Designing a minibinder against CbuK_0265

The target is the UPF0102 protein CbuK_0265 from Coxiella burnetii.

Target sequence: MFSLTQKIGFNAEKTACRYLQKQGLSFITKNFRYKQGEIDLIMSDQSILVFIEVRYRRFSDFIHPVATVTPLKQRRLIKTELHYLQKHRLLDKISCRFDIVGITADRQITWIKNAIEVEY

Starting binder: QSLFYVPLSGPDQEIYRRMLRRIIEAGEAAEAAGIDLAETDDDNTPFDREVAALFAFLRARAQ

This is the structural model for those sequences.
Amino acid sequence: MFSLTQKIGFNAEKTACRYLQKQGLSFITKNFRYKQGEIDLIMSDQSILVFIEVRYRRFSDFIHPVATVTPLKQRRLIKTELHYLQKHRLLDKISCRFDIVGITADRQITWIKNAIEVEY
Amino acid sequence: QSLFYVPLSGPDQEIYRRMLRRIIEAGEAAEAAGIDLAETDDDNTPFDREVAALFAFLRARAQ
Repeated sequence: MFSLTQKIGFNAEKTACRYLQKQGLSFITKNFRYKQGEIDLIMSDQSILVFIEVRYRRFSDFIHPVATVTPLKQRRLIKTELHYLQKHRLLDKISCRFDIVGITADRQITWIKNAIEVEY
Repeated sequence: QSLFYVPLSGPDQEIYRRMLRRIIEAGEAAEAAGIDLAETDDDNTPFDREVAALFAFLRARAQ
């Protein structure tokens, strides 16, 4: 039986990263932060830069991933993305998208591409 | 690019691009001054202000 620490230490972000690599994406960085915003994974899909939110969902808790991104959190994520793009001299030079990867307790993976459409 | 899905008129697209250039310039100025935007305690840097201006601009057009 795995300890609670080993169970929690089995990193949902690492699982998501490996899954996405098998789908053809390349790892760039993780846990990129700016102020109150954090992006869990940044990867590339060929010429597209992909910003990824990783969600761990409880087995009995079926919540649509899009419904869990509030306008406030969305603004924080976009500000963090703009900082990343500016820092790496990519702003206005590269196509980007924001994806959500949900992982359930039974290790099922739901990948939602273009999961954030800006609501103003 | 695809981060901002707000339809903009031709004149507003020009304003949007100028605002992106100001964000770029603010970030470059911080780098030239040796400021790490992520590590500074200043929550209201020129970069932060230009991003806020972009959000305000887009918000006004989305209404």

Every structure and every verdict on binding here comes from a computed prediction, not a measurement.

With Gln1Val, the predicted affinity of the binder for the target stays about where it was. The glutamine, at the tip of the binder's opening loop, only grazes the target's Ile94 and Ser95, and the valine makes equally faint contact with the target's Leu91. Neither side chain seems buried enough for its polarity to matter. The starting binder remains the incumbent, the best design so far and the one each new substitution is made on.

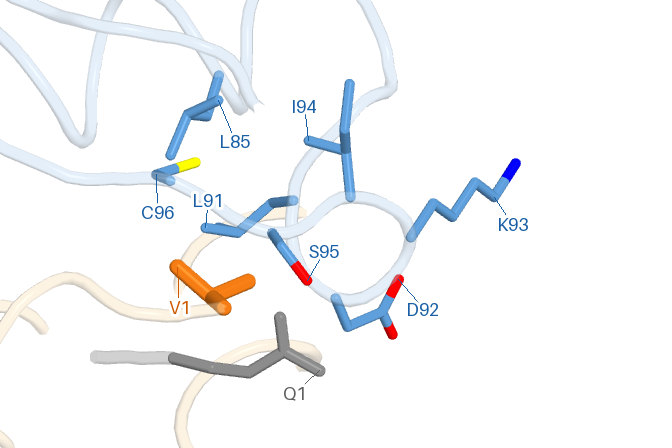
Gln1Val near the target's Leu91, Ile94 and Ser95, with the old side chain in gray, the new one in orange and target residues in blue. In every panel, a dashed line is a polar contact in that particular model; only those that persist from model to model count as bonds in the text.

Incorporating Ile24Trp is expected to reduce affinity. Ile24 sits in the binder's first helix and rests against the target's Leu91, a natural pairing of two aliphatic side chains. With tryptophan there, the binder cannot be placed reliably on the target, so there are no new contacts to inspect. The indole ring may simply be too large for the space. Isoleucine stays.

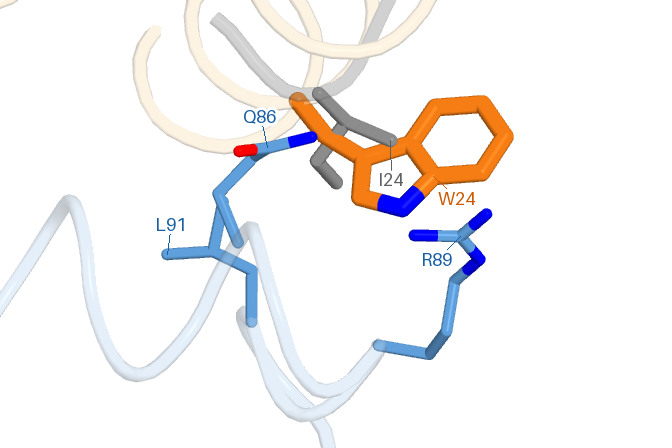
Ile24Trp beside the target's Gln86, Arg89 and Leu91.

If Glu14Ala is engineered into this binder, the target is predicted to find it much the same partner. This position in the first helix has no consistent contact with the target as either glutamate or alanine, which probably explains why the charge can go at little cost. The incumbent keeps Glu14.

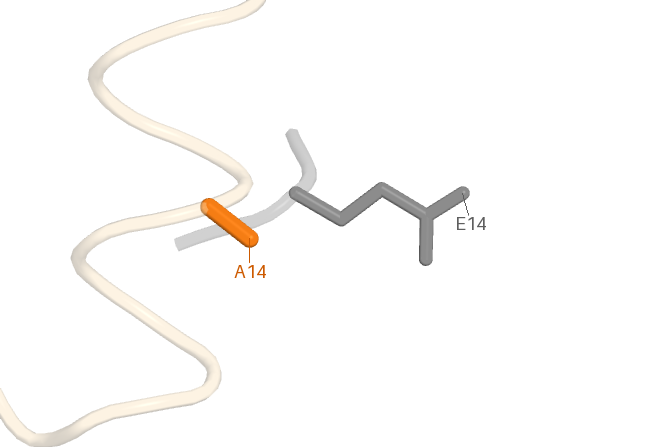
Glu14Ala on the binder, with no target residue near enough to be drawn.

The model output for Gln1Ile is essentially unaltered binding to the target. Where the glutamine brushes the target's Ile94 and Ser95, the isoleucine settles against the target's Ile78. That hydrophobic contact looks sensible, but it brings no clear benefit, perhaps because a chain end is too mobile to make much of it. Like valine before it, isoleucine is set aside.

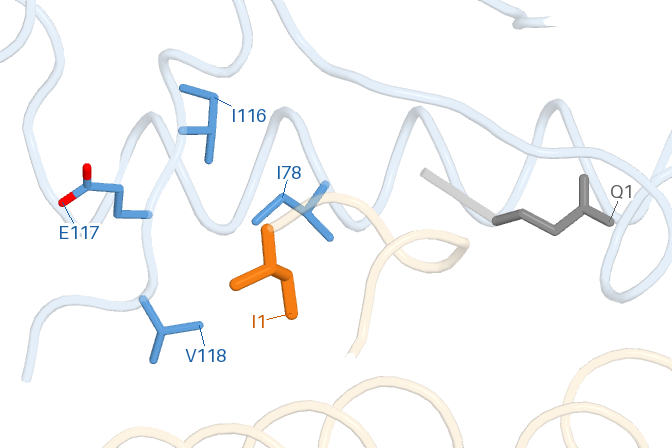
Gln1Ile with the old binder laid onto the new pose, showing the target's Ile78, Ile116, Glu117 and Val118.

Where Ala52Asp is made, this binder's computed affinity climbs sharply. The alanine, in the second helix, has no lasting contact with the target, whereas the aspartate forms salt bridges with both Arg75 and Lys79. These two target residues lie about a turn apart on one helix, so a single carboxylate can reach both positive charges. That pairing is the likeliest source of the gain.

The effects spread further. The binder's Phe4 picks up the target's Ile116, its Phe47 picks up the target's Leu82, and its Asp43 hydrogen bonds to the target's Gln36. A close approach of like charges, between binder Arg59 and target Arg75, also disappears. The Asp52 design becomes the incumbent.

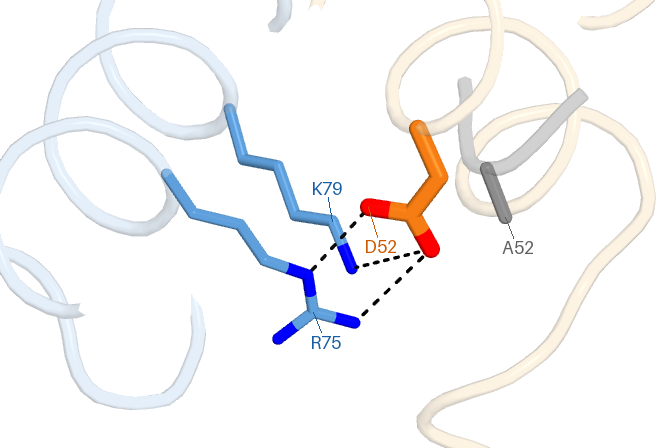
Ala52Asp facing the target's Arg75 and Lys79.

With Val51Arg, the modelled hold of the binder on the target loosens greatly. Val51, in the second helix, nestles against the target's Ile78, Lys79 and Leu82. The arginine design yields no trustworthy arrangement of the complex. A long, positive side chain is plausibly a double mismatch here, crowding a largely hydrophobic spot while bringing its charge close to the target's Lys79. The substitution is dropped.

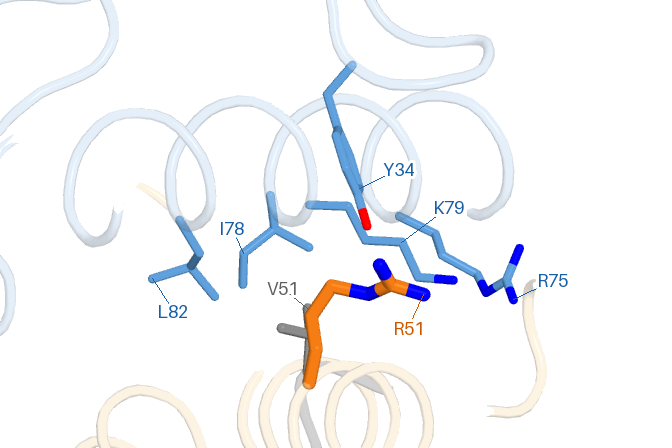
Val51Arg laid onto the earlier design's pose, among the target's Tyr34, Arg75, Ile78, Lys79 and Leu82.

With Glu31Asp, predicted affinity for the target stays roughly level. Glu31, in the binder's first helix, forms a salt bridge with the target's Arg89, and aspartate keeps that bridge despite being one carbon shorter. Binder Leu20 loses touch with target Asp92, and the hydrogen bond from binder Asp43 to target Gln36 goes, without evident cost. Either acid appears to serve, and the incumbent retains glutamate.

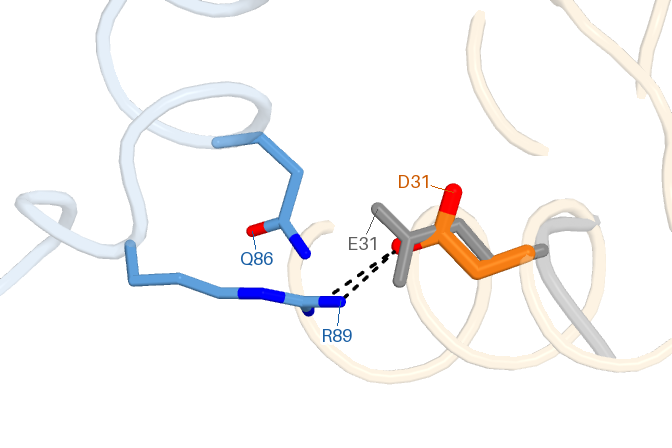
Glu31Asp next to the target's Gln86 and Arg89.

Incorporating Arg59Lys is predicted to lower affinity. In the incumbent, Arg59 of the second helix lies against the target's Pro71, while the lysine lies against the target's Tyr120 instead. The binder's Phe4 trades target Ile116 for Val118, binder Tyr5 comes away from target Glu117, and binder Phe55 leaves target Gln74. Since the charge is the same, the difference may lie in arginine's reach and its flat guanidinium group. Arg59 is kept.

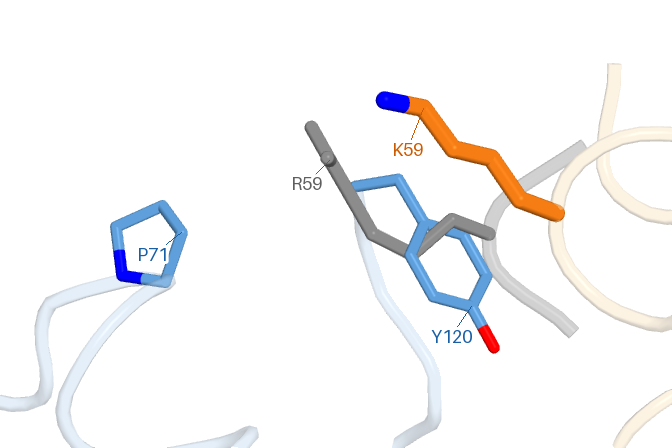
Arg59Lys with the target's Pro71 and Tyr120.

If Ile23Tyr is built into the binder, the target is expected to find it a far looser partner. Like its neighbor Ile24, this first-helix isoleucine leans on the target's Leu91. No dependable pose emerges for the tyrosine design. Both positions have now fared poorly with a large aromatic ring, which suggests that this face of the helix fits too closely to take the extra bulk. The incumbent stands.

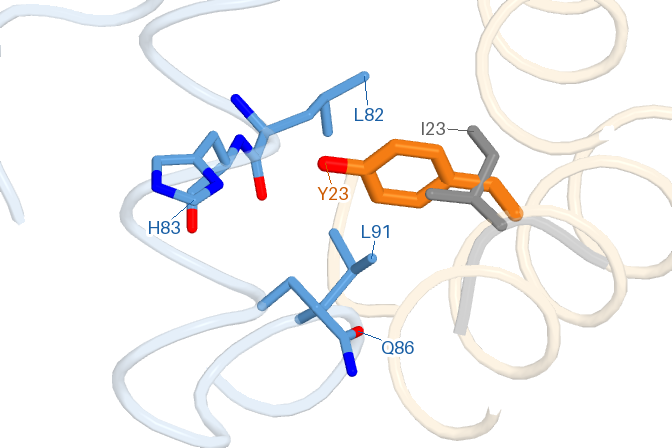
Ile23Tyr laid onto the earlier design's pose, near the target's Leu82, His83, Gln86 and Leu91.

For Ala38Asp, the model reports binding that is about unaltered. Ala38, in the loop between the binder's helices, skims the target's Tyr34, Lys35 and His83. Aspartate makes a hydrogen bond to that histidine and a salt bridge to the target's Lys87. Meanwhile, binder Leu37 loses its contact with target Tyr34, and binder Asp43 loses its bond to target Gln36. The gains and losses may cancel, or the new polar contacts may be worth little in competition with water. Alanine remains.

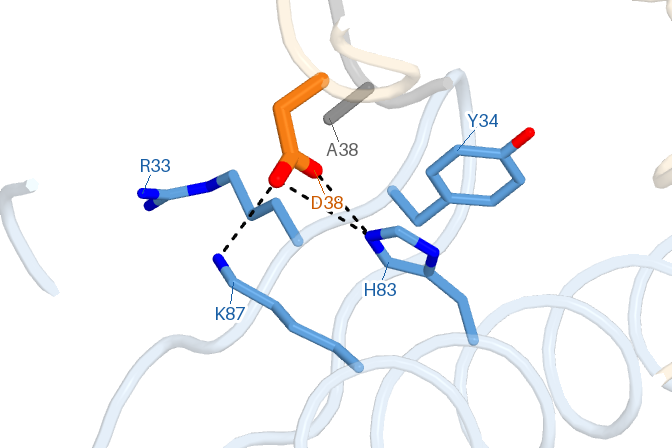
Ala38Asp alongside the target's Arg33, Tyr34, His83 and Lys87.

Where Asp52Pro is made, the binder's predicted affinity drops steeply. The substitution removes the carboxylate that bridges the target's Arg75 and Lys79, and the position of the binder becomes uncertain. Proline also lacks the backbone amide hydrogen that a helix relies on, so it may distort the binder's second helix. This design cannot separate the lost charge from the backbone effect. Asp52 stays in place.

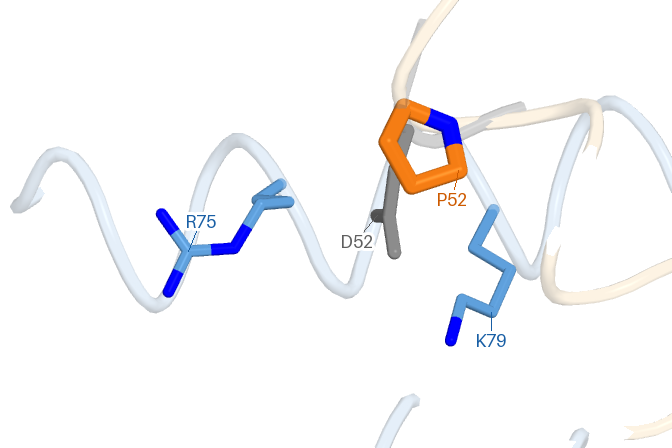
Asp52Pro opposite the target's Arg75 and Lys79.

With Ala62Arg, the computed hold on the target loosens. Ala62, in the binder's tail, only just reaches the target's Tyr120, while arginine stretches along the target's Val118, Glu119 and Tyr120. Elsewhere, though, binder Phe4 parts from target Ile116 and binder Arg59 from target Pro71. The larger side chain seems to win its contacts at the expense of more useful ones, and it is not carried forward.

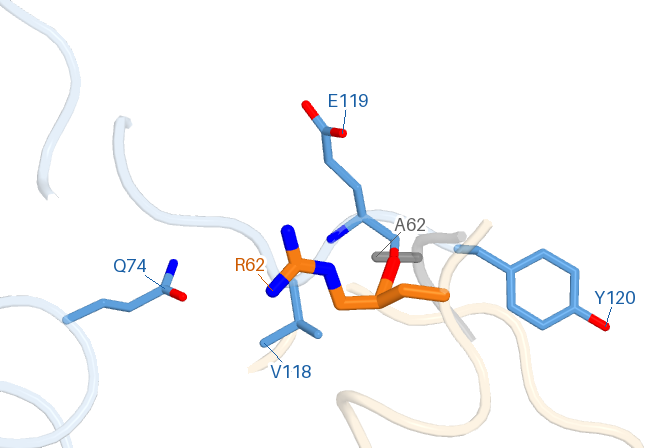
Ala62Arg with the target's Gln74, Val118, Glu119 and Tyr120.

With Tyr5Asn, the predicted affinity of the binder rises. The tyrosine, in the opening loop, lies against the target's Asn114 and Glu117. Asparagine instead makes a hydrogen bond to the backbone of Asn114, a job well suited to its short amide side chain. The binder's Phe4 and Arg59 both gain contact with the target's Val118, and binder Gln63 meets target Tyr120. A smaller residue may let both ends of the binder settle around the target's C-terminal stretch. This design, carrying Asn5 and Asp52, is the new incumbent.

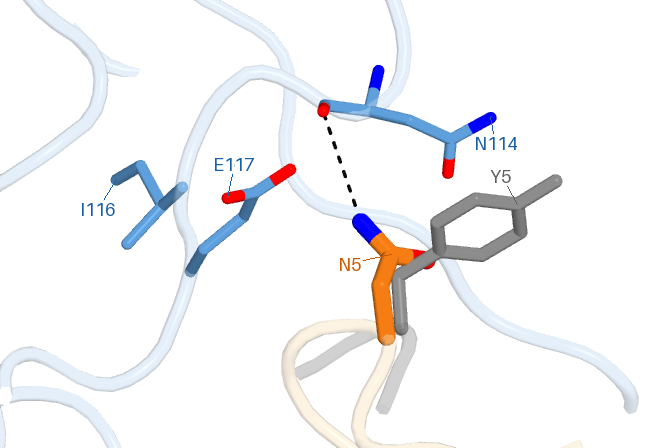
Tyr5Asn beside the target's Asn114, Ile116 and Glu117.

Incorporating Ala62Arg into this new incumbent is again expected to reduce affinity. By now the alanine touches the target's Val118 and Tyr120, and its backbone hydrogen bonds to that tyrosine. Arginine replaces all this with a hydrogen bond to the backbone of Val118. Binder Leu20 gains contact with target Leu91, and binder Glu31 bonds to target Gln86, but the binder's Val6 and Arg59 lose target Val118, and its Val51 loses target Ile78. A similar result on two backgrounds suggests that arginine here unsettles the surrounding packing. Ala62 is retained.

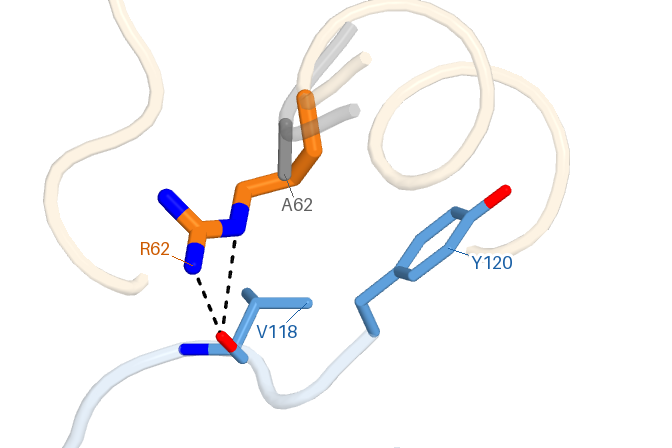
Ala62Arg near the target's Val118 and Tyr120.

If Phe55Trp is engineered in, the target is predicted to find the binder a largely unchanged partner. Phe55, in the second helix, covers the target's Gln74, Arg75 and Ile78. Tryptophan keeps those contacts and extends to the target's Pro71 and Val118. Binder Asn5 also nestles against target Asn114, and the backbone of binder Thr40 bonds to target Lys35. There is apparently room for either ring, though the contacts do not explain why the additions bring no gain. The incumbent keeps phenylalanine.

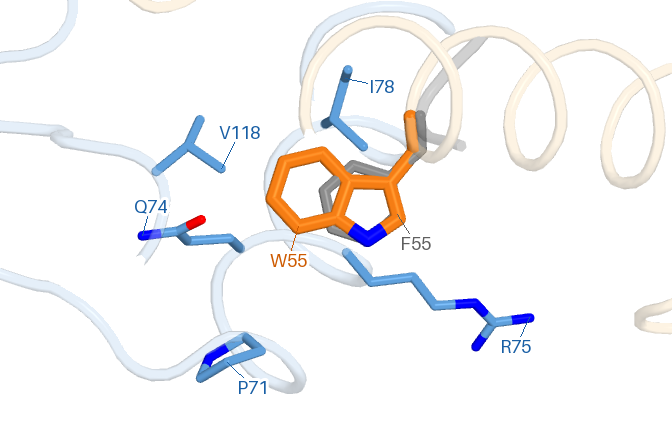
Phe55Trp among the target's Pro71, Gln74, Arg75, Ile78 and Val118.

With Val51Ala, the modelled hold of the binder on the target tightens. Valine touches the target's Ile78, Lys79 and Leu82, while alanine touches only Lys79, so the local contacts alone do not account for the improvement. Farther away, binder Phe4 reaches target Phe98, binder Asn5 gains a hydrogen bond to target Asn114, and binder Leu20 meets target Leu91. Binder Leu37 gives up its packing with target Tyr34, as does binder Ala62 with target Tyr120. One reading is that a smaller side chain lets the second helix seat more comfortably, which would also fit the poor showing of arginine here. Ala51 is adopted.

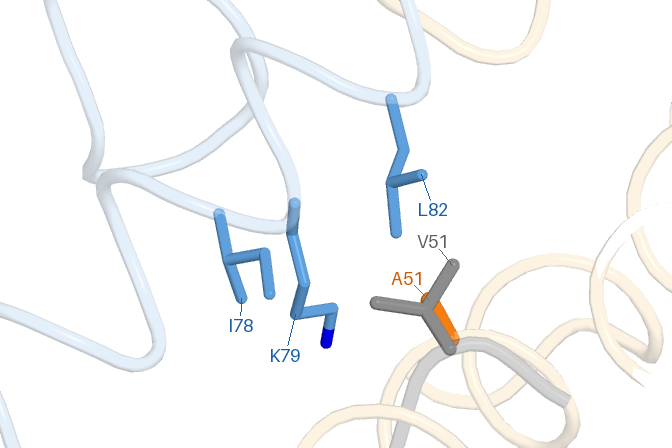
Val51Ala facing the target's Ile78, Lys79 and Leu82.

The best design overall combines Tyr5Asn, Val51Ala and Ala52Asp. Its predicted binding is far better than that of the starting binder, and its interface is modelled with confidence.

Final binder: QSLFNVPLSGPDQEIYRRMLRRIIEAGEAAEAAGIDLAETDDDNTPFDREADALFAFLRARAQ

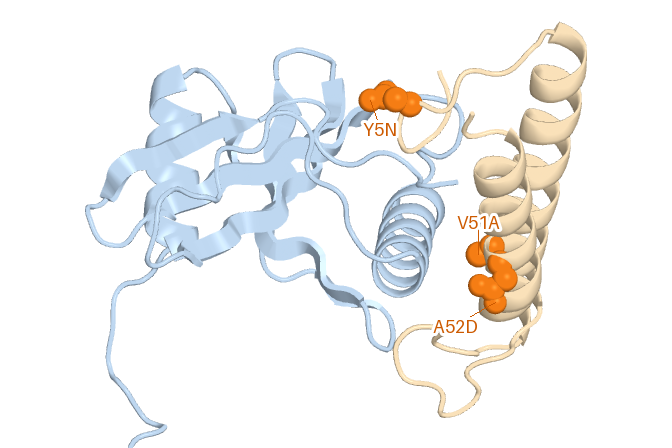
The whole final complex, with the target in pale blue, the binder in pale orange and the side chains from Tyr5Asn, Val51Ala and Ala52Asp as orange spheres.

Against this target, the predictions favor acidic side chains placed opposite its basic ones. The clearest case is aspartate at binder position 52, bridging the target's Arg75 and Lys79. In the final model, binder Asp48 pairs with the target's Lys35 and Lys79 and hydrogen bonds to its Tyr34, while binder Asp43 also pairs with Lys35. Either acid at binder position 31 can meet the target's Arg89. An extra salt bridge is no guarantee of a gain, as Ala38Asp shows.

Around those charges, the predictions favor hydrophobic side chains of the appropriate size. That means isoleucines at binder positions 23 and 24 against the target's Leu91, a small alanine at 51, and an aromatic ring at 55 over the target's Arg75 and Ile78. Although neither is varied here, binder Phe4 sits among the target's Leu77, Ile78, Phe98, Ile116 and Val118, and binder Phe47 against the target's Tyr34, Leu82, His83 and Gln86. Near the target's C-terminal stretch, the preferred binder residues are a hydrogen-bonding asparagine at 5, arginine over lysine at 59, and alanine at 62. The things to avoid in the binder are large aromatics at 23 and 24, arginine at 51 or 62, and proline at 52.